The target is a SUI1 domain-containing protein from Pseudobdellovibrionaceae, and the sequence used here may be just one domain of it. Its site is mostly helical, with nonpolar side chains lying among glutamates and lysines. The binder is a nanobody (VHH).

Target sequence: MSGDNERKAFEAQQMLLIAEKKFVIVFRIEKNGRGGKTVTILDQLPAYDPFLKELTKELKAKCGVGGMHFIENGRGCIEIQGDKRDAIKKILDVKTIKYKGA

Starting nanobody: EVQLVESGGRLVRTGGSLRLSCAASGFTFSSYVMGWFRQAPGKEREVVAAIYPGDGSKTHASFVKGRFTISRDNAKNTVYLQMNSLKPEDTAVYYCAAISSTLTSSGQIEAYWGQGTQVTVSS

Computed backbone of the complex, before any changes:
Amino acid sequence: MSGDNERKAFEAQQMLLIAEKKFVIVFRIEKNGRGGKTVTILDQLPAYDPFLKELTKELKAKCGVGGMHFIENGRGCIEIQGDKRDAIKKILDVKTIKYKGA
Amino acid sequence: EVQLVESGGRLVRTGGSLRLSCAASGFTFSSYVMGWFRQAPGKEREVVAAIYPGDGSKTHASFVKGRFTISRDNAKNTVYLQMNSLKPEDTAVYYCAAISSTLTSSGQIEAYWGQGTQVTVSS
């Protein structure tokens, strides 16, 4: 009961970060295993699942690749197959979402 | 067109009580998350409490420690904050906010703010 109360307060704060665009996405490139696939990581997003889900869906569709999202340590993360940094940055620019890194 | 008007902020003594009100217009009040936030000089704005649409579930920041209670009256388009056992550290401008509980067609969340009401707690 008390844990739900704190979690919902955190959720409201995350929704406000999204509404006011008070976050900066951090890009990374990772390789999955030996000779493995390159993935583009968007890190440090607000931890609100409906937002992460919808953004991931748009990125997958517009980049023509697979992807997923998750929440870790109170922060949202999106993985997109391939090195799609340039394509994703264009999408974020249209949305006026700030980013930095690779 | 959207308006959130806070009222009820004033000077009170430590241990006192105060009730804040926020009258809303220009949107479908019952479908928004309504919240109280506060900002003290030199500090960032922080959530105090929120009340969700639908089942009306409430949430309060941990620093509240049972002293404050958020409530809403959908018939009056008004959200309240009952503040008890006030302390000097509760001194801040208190803001009412309305946060869309659903994403827009472009995947964004809309939020609206009132102009704030000053609460000052003296020792």

Every structure here is predicted, and every binding outcome is computed from those models rather than measured. Residues are numbered sequentially along each chain, without an antibody numbering scheme. Each mutant is made from the running best, initially the starting nanobody, and compared with it.

Problem 1. What does S101G/I109M, a pair of swaps in CDR3, do to predicted affinity?

Solution. It is expected to reduce affinity, so the start remains the running best. Ser101 only grazes target Met15 and Tyr48, while Gly101 makes a backbone hydrogen bond to Tyr48. Met109, like Ile109, lies against target Met15, Ile18, Ala19 and Tyr48. These contacts do not explain the loss, and this mutant cannot separate the swaps.

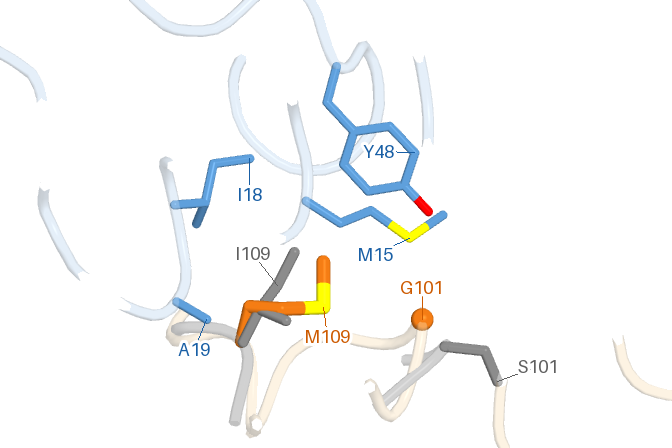
S101G/I109M near target Met15, Ile18, Ala19 and Tyr48, with old side chains gray, new ones orange and target residues blue. Throughout, dashed lines are the polar contacts of just the one model drawn; the text follows the consensus of the predictions, so the two can differ.

Problem 2. How does the CDR2 swap Y52V fare?

Solution. The modelled interaction gets much weaker, and Tyr52 stays. The tyrosine rests against target Lys8 and hydrogen bonds to its backbone and to Glu11. The mutant cannot be placed reliably on the target, but valine is probably too short to reach these partners and has no polar group to offer them.

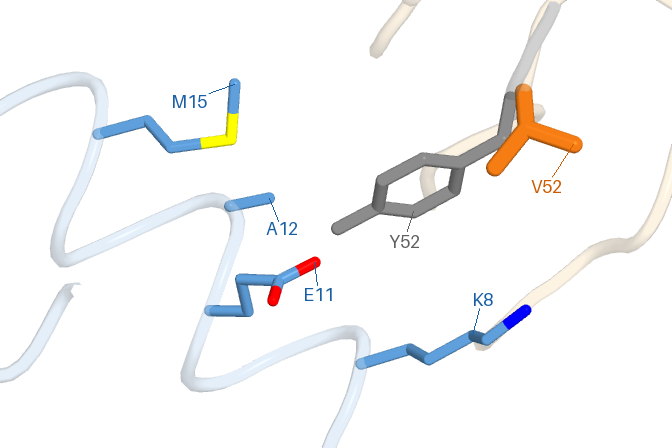
Y52V laid onto the earlier design's pose, with target Lys8, Glu11, Ala12 and Met15.

Problem 3. What follows from S57Q, also in CDR2?

Solution. Predicted affinity is about the same, and the swap is not kept. Ser57 hardly reaches target Lys8, whereas the longer glutamine leans on it and hydrogen bonds to target Asp4. An added polar contact may bring little because its partners must first give up bonds to water.

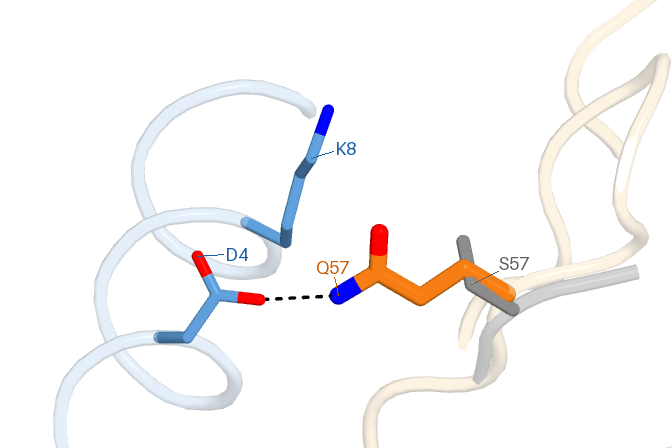
S57Q beside target Asp4 and Lys8.

Problem 4. Y52M/I109V changes CDR2 and CDR3 together. What is the result?

Solution. The pair is expected to reduce affinity sharply and is dropped. No dependable binding arrangement emerges, so the new contacts are unknown. Methionine cannot reproduce the hydrogen bonds of Tyr52, and valine offers one carbon fewer than Ile109 to the patch around target Met15. Either swap or both could be responsible.

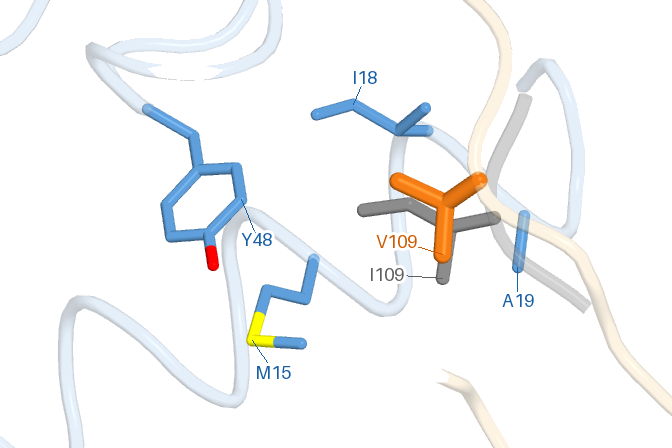
I109V with target Met15, Ile18, Ala19 and Tyr48.

Problem 5. What happens with G107L in CDR3?

Solution. The modelled interaction gets much stronger, and this mutant becomes the running best. Gly107 merely skims target Phe51 and Glu54, while leucine settles against both and against Leu55. Burying this largely nonpolar surface probably outweighs the loss of a backbone hydrogen bond between binder Ser106 and target Lys95.

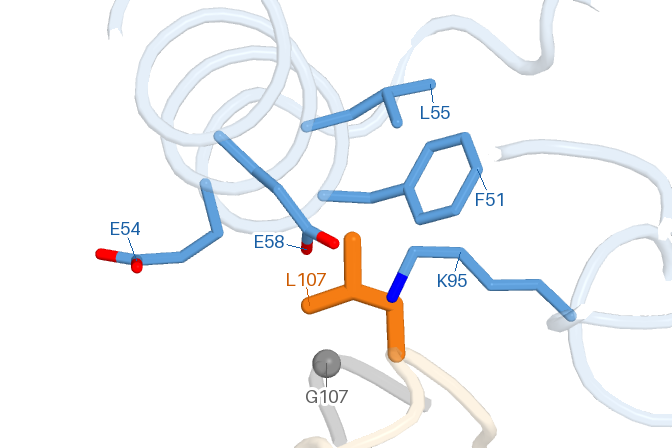
G107L with target Phe51, Glu54, Leu55, Glu58 and Lys95.

Problem 6. With binder Leu107 in place, how does Y52W compare?

Solution. It is expected to enhance affinity and is carried forward. Tryptophan gives up the tyrosine's hydrogen bonds but spreads across target Lys8, Glu11 and Ala12, and this broader cover may explain the gain. Elsewhere, binder Arg45 forms a salt bridge with target Glu20, though it also approaches the like charge of target Lys22.

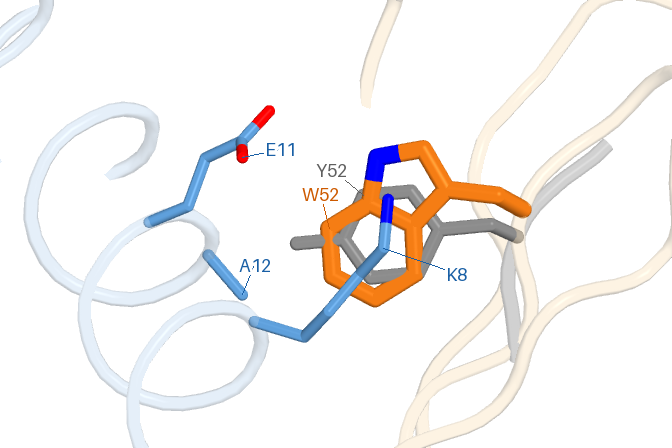
Y52W with target Lys8, Glu11 and Ala12.

Problem 7. How does the design respond to W52E/L107M?

Solution. The modelled interaction gets far weaker, so Trp52 and Leu107 remain. Glu52 replaces the ring's packing with a negative charge near target Glu11. Met107 keeps the leucine's partners and adds target Lys95. The binder also loses the Arg45 salt bridge and hydrogen bonds from Ser57 to target Lys8 and from Thr59 to the target's Asn5 backbone. Repulsion is a plausible cause, although neither swap is tested alone.

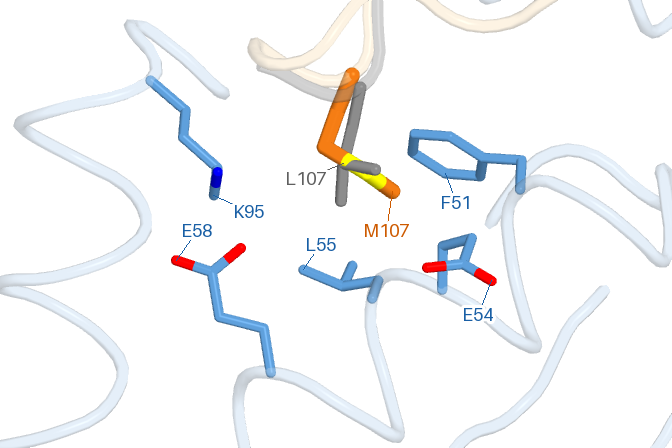
L107M with target Phe51, Glu54, Leu55, Glu58 and Lys95.

Problem 8. What comes of I99L in CDR3?

Solution. Predicted affinity is essentially unchanged, and the running best keeps isoleucine. Ile99 touches target Met15 and Leu16, while its isomer leucine touches only Met15. The hydrogen bond from binder Ser57 and the packing of binder Thr59 against target Asn5 also go, at no evident cost.

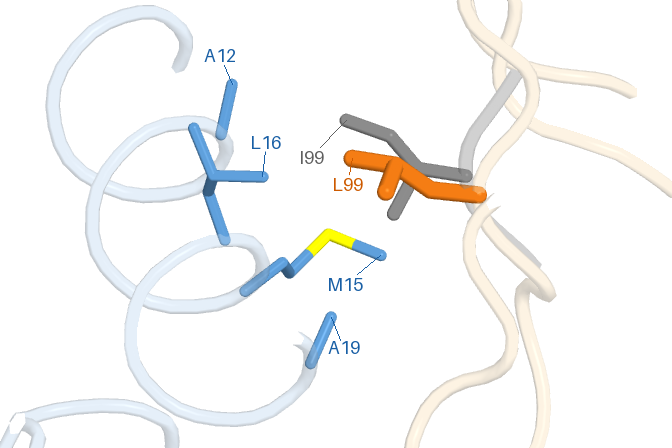
I99L with target Ala12, Met15, Leu16 and Ala19.

Problem 9. What is the effect of T59F in CDR2?

Solution. It is expected to reduce affinity and is set aside. Thr59 sits against target Asn5, Lys8 and Ala9, hydrogen bonding to the Asn5 side chain and the backbones of Asn5 and Ala9. Phenylalanine keeps the packing but makes none of these bonds, which likely explains the decline. Binder Ser57 loses its bond to target Lys8 as well.

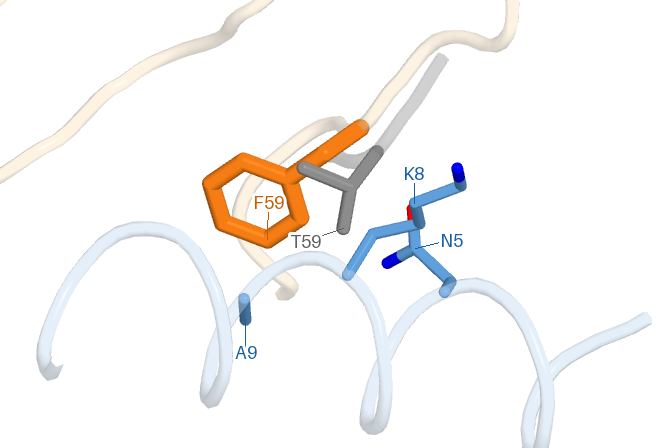
T59F with target Asn5, Lys8 and Ala9.

Problem 10. How does T59Y do at the same position?

Solution. The modelled interaction gets weaker, and Thr59 stays. Tyrosine touches target Asn5 and Ala9 without restoring the threonine's hydrogen bonds, presumably because its hydroxyl sits too far out. Binder Val47, Ser57 and Trp113 also lose contacts with target Gln13, Lys8 and Leu16, respectively.

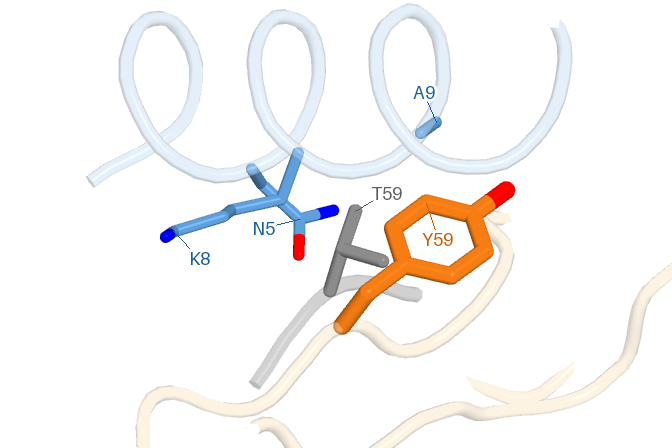
T59Y with target Asn5, Lys8 and Ala9.

Problem 11. What does T59V/A111W, spanning CDR2 and CDR3, bring?

Solution. It is expected to reduce affinity greatly, and neither swap is kept. Valine mimics the shape and packing of threonine but lacks its hydrogen bonds. Ala111 only brushes target Leu16 and Ala19, whereas tryptophan covers both and Met15. Meanwhile binder Trp52 slips off target Glu11, and binder Ile99 off Met15. Lost bonds and crowding may both contribute.

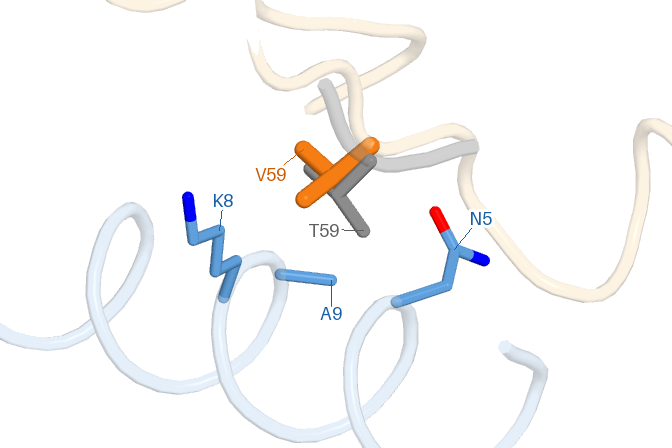
T59V with target Asn5, Lys8 and Ala9.

Problem 12. Where does S57W/I99E stand against the running best?

Solution. The modelled interaction gets much weaker, and the pair is discarded. Trp57 finds no lasting contact in place of the serine's hydrogen bond to target Lys8. Glu99 lies against target Ala12 and Met15, where Ile99 meets Met15 and Leu16, and binder Trp52 and Thr59 each lose a contact. A charge on this nonpolar surface is probably costly, though its share of the loss is unknown.

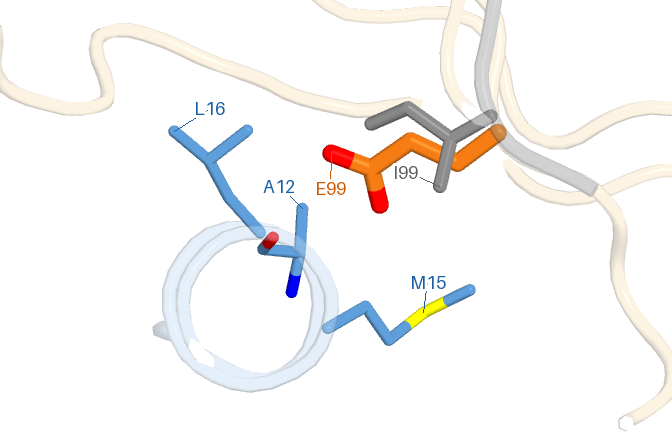
I99E with target Ala12, Met15 and Leu16.

Problem 13. What does I109M do on its own?

Solution. It is expected to reduce affinity, so Ile109 is retained. Both side chains meet target Met15, Ile18, Ala19 and Tyr48, so the contacts give no explanation. Branched isoleucine may fit more snugly than flexible methionine. This swap could also account for the S101G/I109M result, although the background differs.

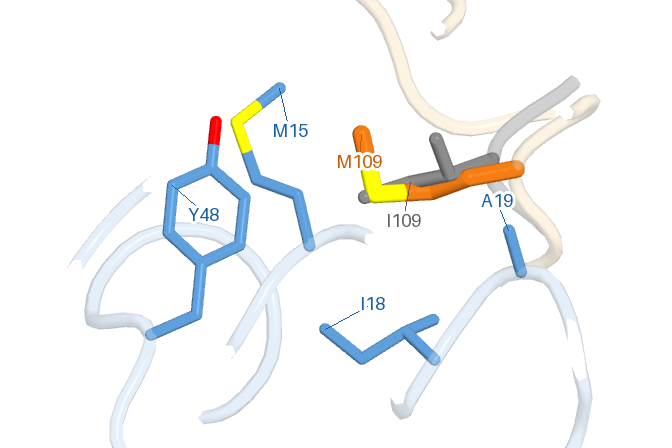
I109M with target Met15, Ile18, Ala19 and Tyr48.

Problem 14. And what of I109P?

Solution. The modelled interaction gets far weaker, and isoleucine again stays. The prediction yields no trustworthy placement, leaving no new contacts to compare. Proline restricts the backbone and has less reach, so it may distort CDR3 while uncovering the nonpolar patch beneath Ile109.

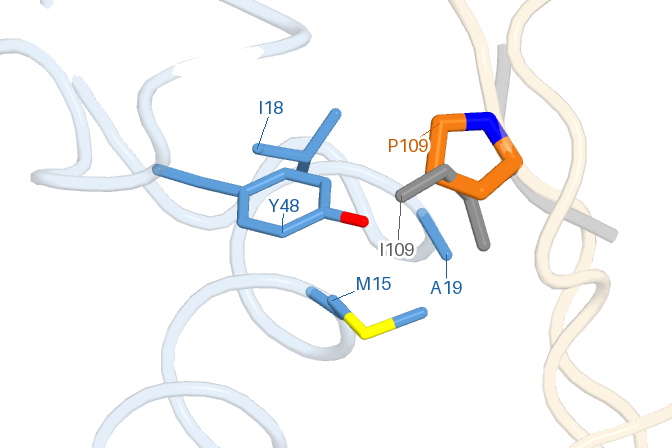
I109P with target Met15, Ile18, Ala19 and Tyr48.

Problem 15. How does the CDR3 swap L103W turn out?

Solution. It is expected to reduce affinity substantially and is not adopted. Leu103 rests on target Pro50, Phe51 and Glu54, while tryptophan shifts to Ile18, Tyr48 and Pro50. Binder Trp113 gains contact with target Glu20, but binder Leu107 leaves Phe51 and binder Trp52 leaves target Glu11. The large ring seems to unsettle the packing around Phe51.

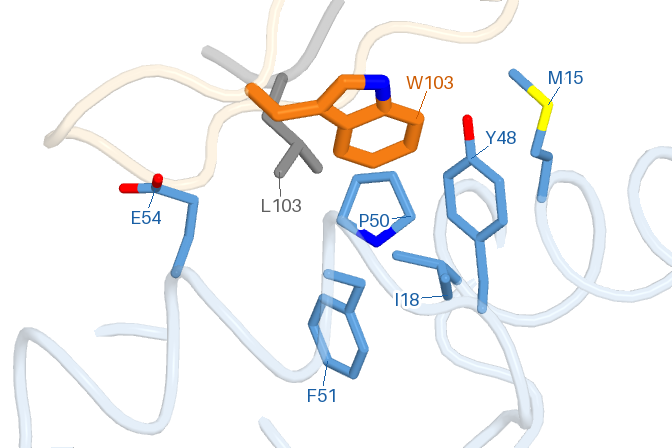
L103W with target Met15, Ile18, Tyr48, Pro50, Phe51 and Glu54.

Problem 16. What is predicted for L107K?

Solution. The modelled interaction gets much weaker, and Leu107 remains. Lysine holds no stable contact where leucine covers target Phe51, Glu54 and Leu55. Despite the nearby glutamate, this patch appears to favor a nonpolar partner. Other contacts rearrange too, with binder Gln108 reaching target Lys95 and binder Val33 replacing Ile109 against target Met15.

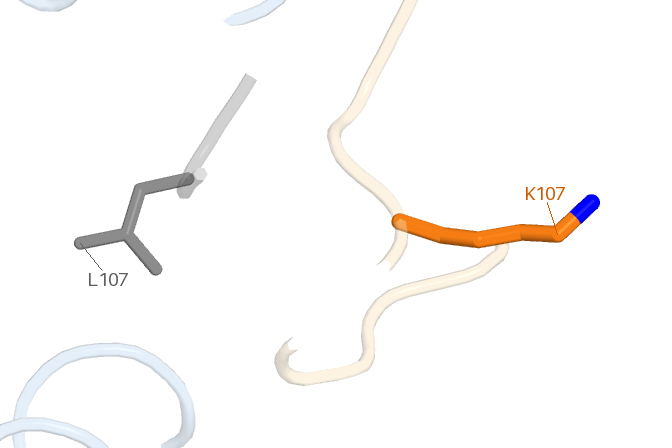
L107K, with the old binder laid onto the new pose and no target residue close enough to draw.

Problem 17. How does L107V compare?

Solution. Predicted affinity holds roughly level, so the running best is unchanged. Valine reaches the same target residues as leucine, Phe51, Glu54 and Leu55, and binder Ser106 regains its backbone hydrogen bond to target Lys95. A smaller branched, nonpolar side chain apparently serves about as well.

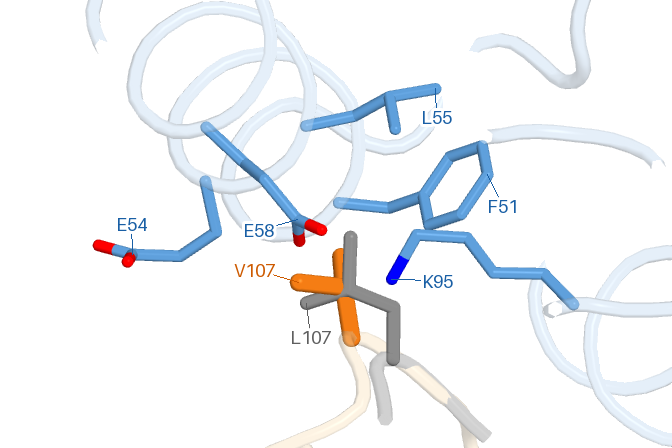
L107V with target Phe51, Glu54, Leu55, Glu58 and Lys95.

Problem 18. Back in CDR2, what does W52K do?

Solution. The modelled interaction is about as strong as before, and Trp52 stays. Lysine trades the ring's packing for a salt bridge with target Glu11. The binder gains contacts with target Phe10 and Met15 while losing hydrogen bonds to Asn5 and Lys8. These changes seem to balance, suggesting that a complementary charge can stand in for a broad ring.

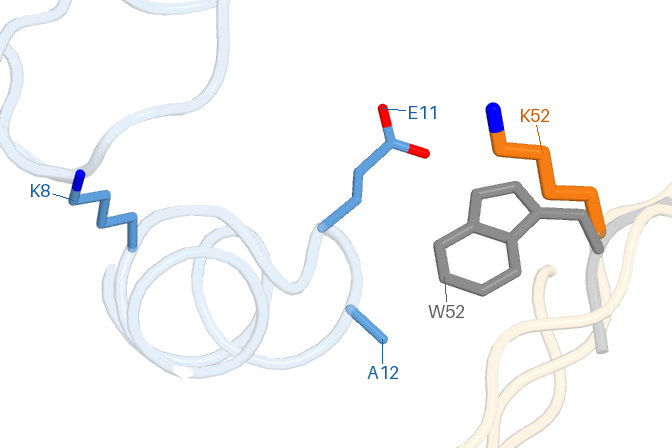
W52K with target Lys8, Glu11 and Ala12.

Problem 19. What is the outcome of I99L/A111L in CDR3?

Solution. The pair is expected to enhance affinity and becomes part of the running best. Leu99 keeps the isoleucine's contacts with target Met15 and Leu16. Leu111 presses against target Leu16, Ala19 and Glu20, where alanine scarcely reaches the first two. Binder Trp52 gains a hydrogen bond to target Glu11, while binder Arg45 parts from target Glu20 and Lys22, and binder Val47 from target Gln13. Since I99L alone makes little difference, A111L probably supplies the gain, though the two may cooperate.

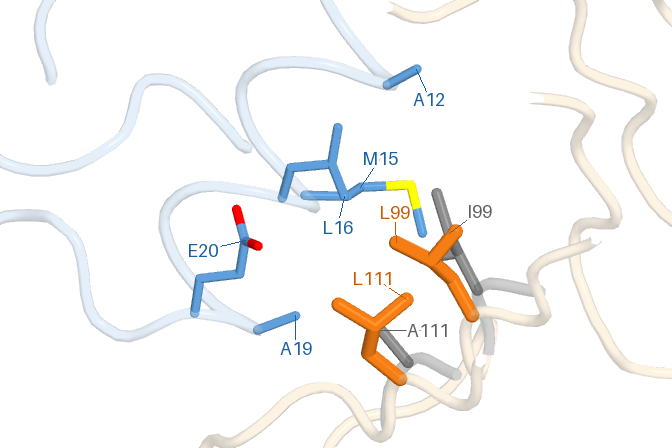
I99L/A111L with target Ala12, Met15, Leu16, Ala19 and Glu20.

The best design overall carries Y52W/I99L/G107L/A111L. Its modelled interaction is much stronger than that of the start, and its interface is predicted with confidence.

Final nanobody: EVQLVESGGRLVRTGGSLRLSCAASGFTFSSYVMGWFRQAPGKEREVVAAIWPGDGSKTHASFVKGRFTISRDNAKNTVYLQMNSLKPEDTAVYYCAALSSTLTSSLQIELYWGQGTQVTVSS

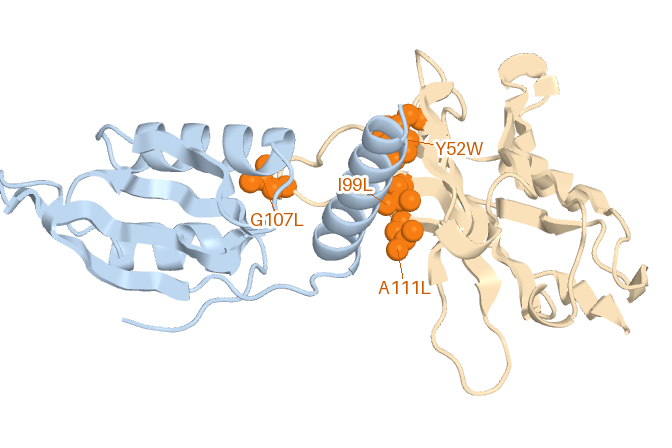
The whole final complex, with the target pale blue, the binder pale orange and side chains that differ from the start as orange spheres.

Against this target, the predictions favor branched, nonpolar side chains of moderate size in CDR3. Binder Leu103 and a leucine or valine at 107 cover the area around target Phe51. Binder Ile109, a leucine or isoleucine at 99 and Leu111 cover the surface around target Met15, Leu16 and Ala19. In CDR2, they favor tryptophan at 52, with lysine about equal as a partner for target Glu11, and a small hydrogen-bonding threonine at 59 beside target Asn5 and Ala9. Position 57 accepts serine or glutamine.

The predictions disfavor valine at binder position 52, phenylalanine or tyrosine at 59, tryptophan at 103, glycine or lysine at 107, and methionine or proline at 109. Glutamate at 52 or 99, valine at 59 and tryptophan at 111 also look unpromising, although that evidence comes only from paired swaps.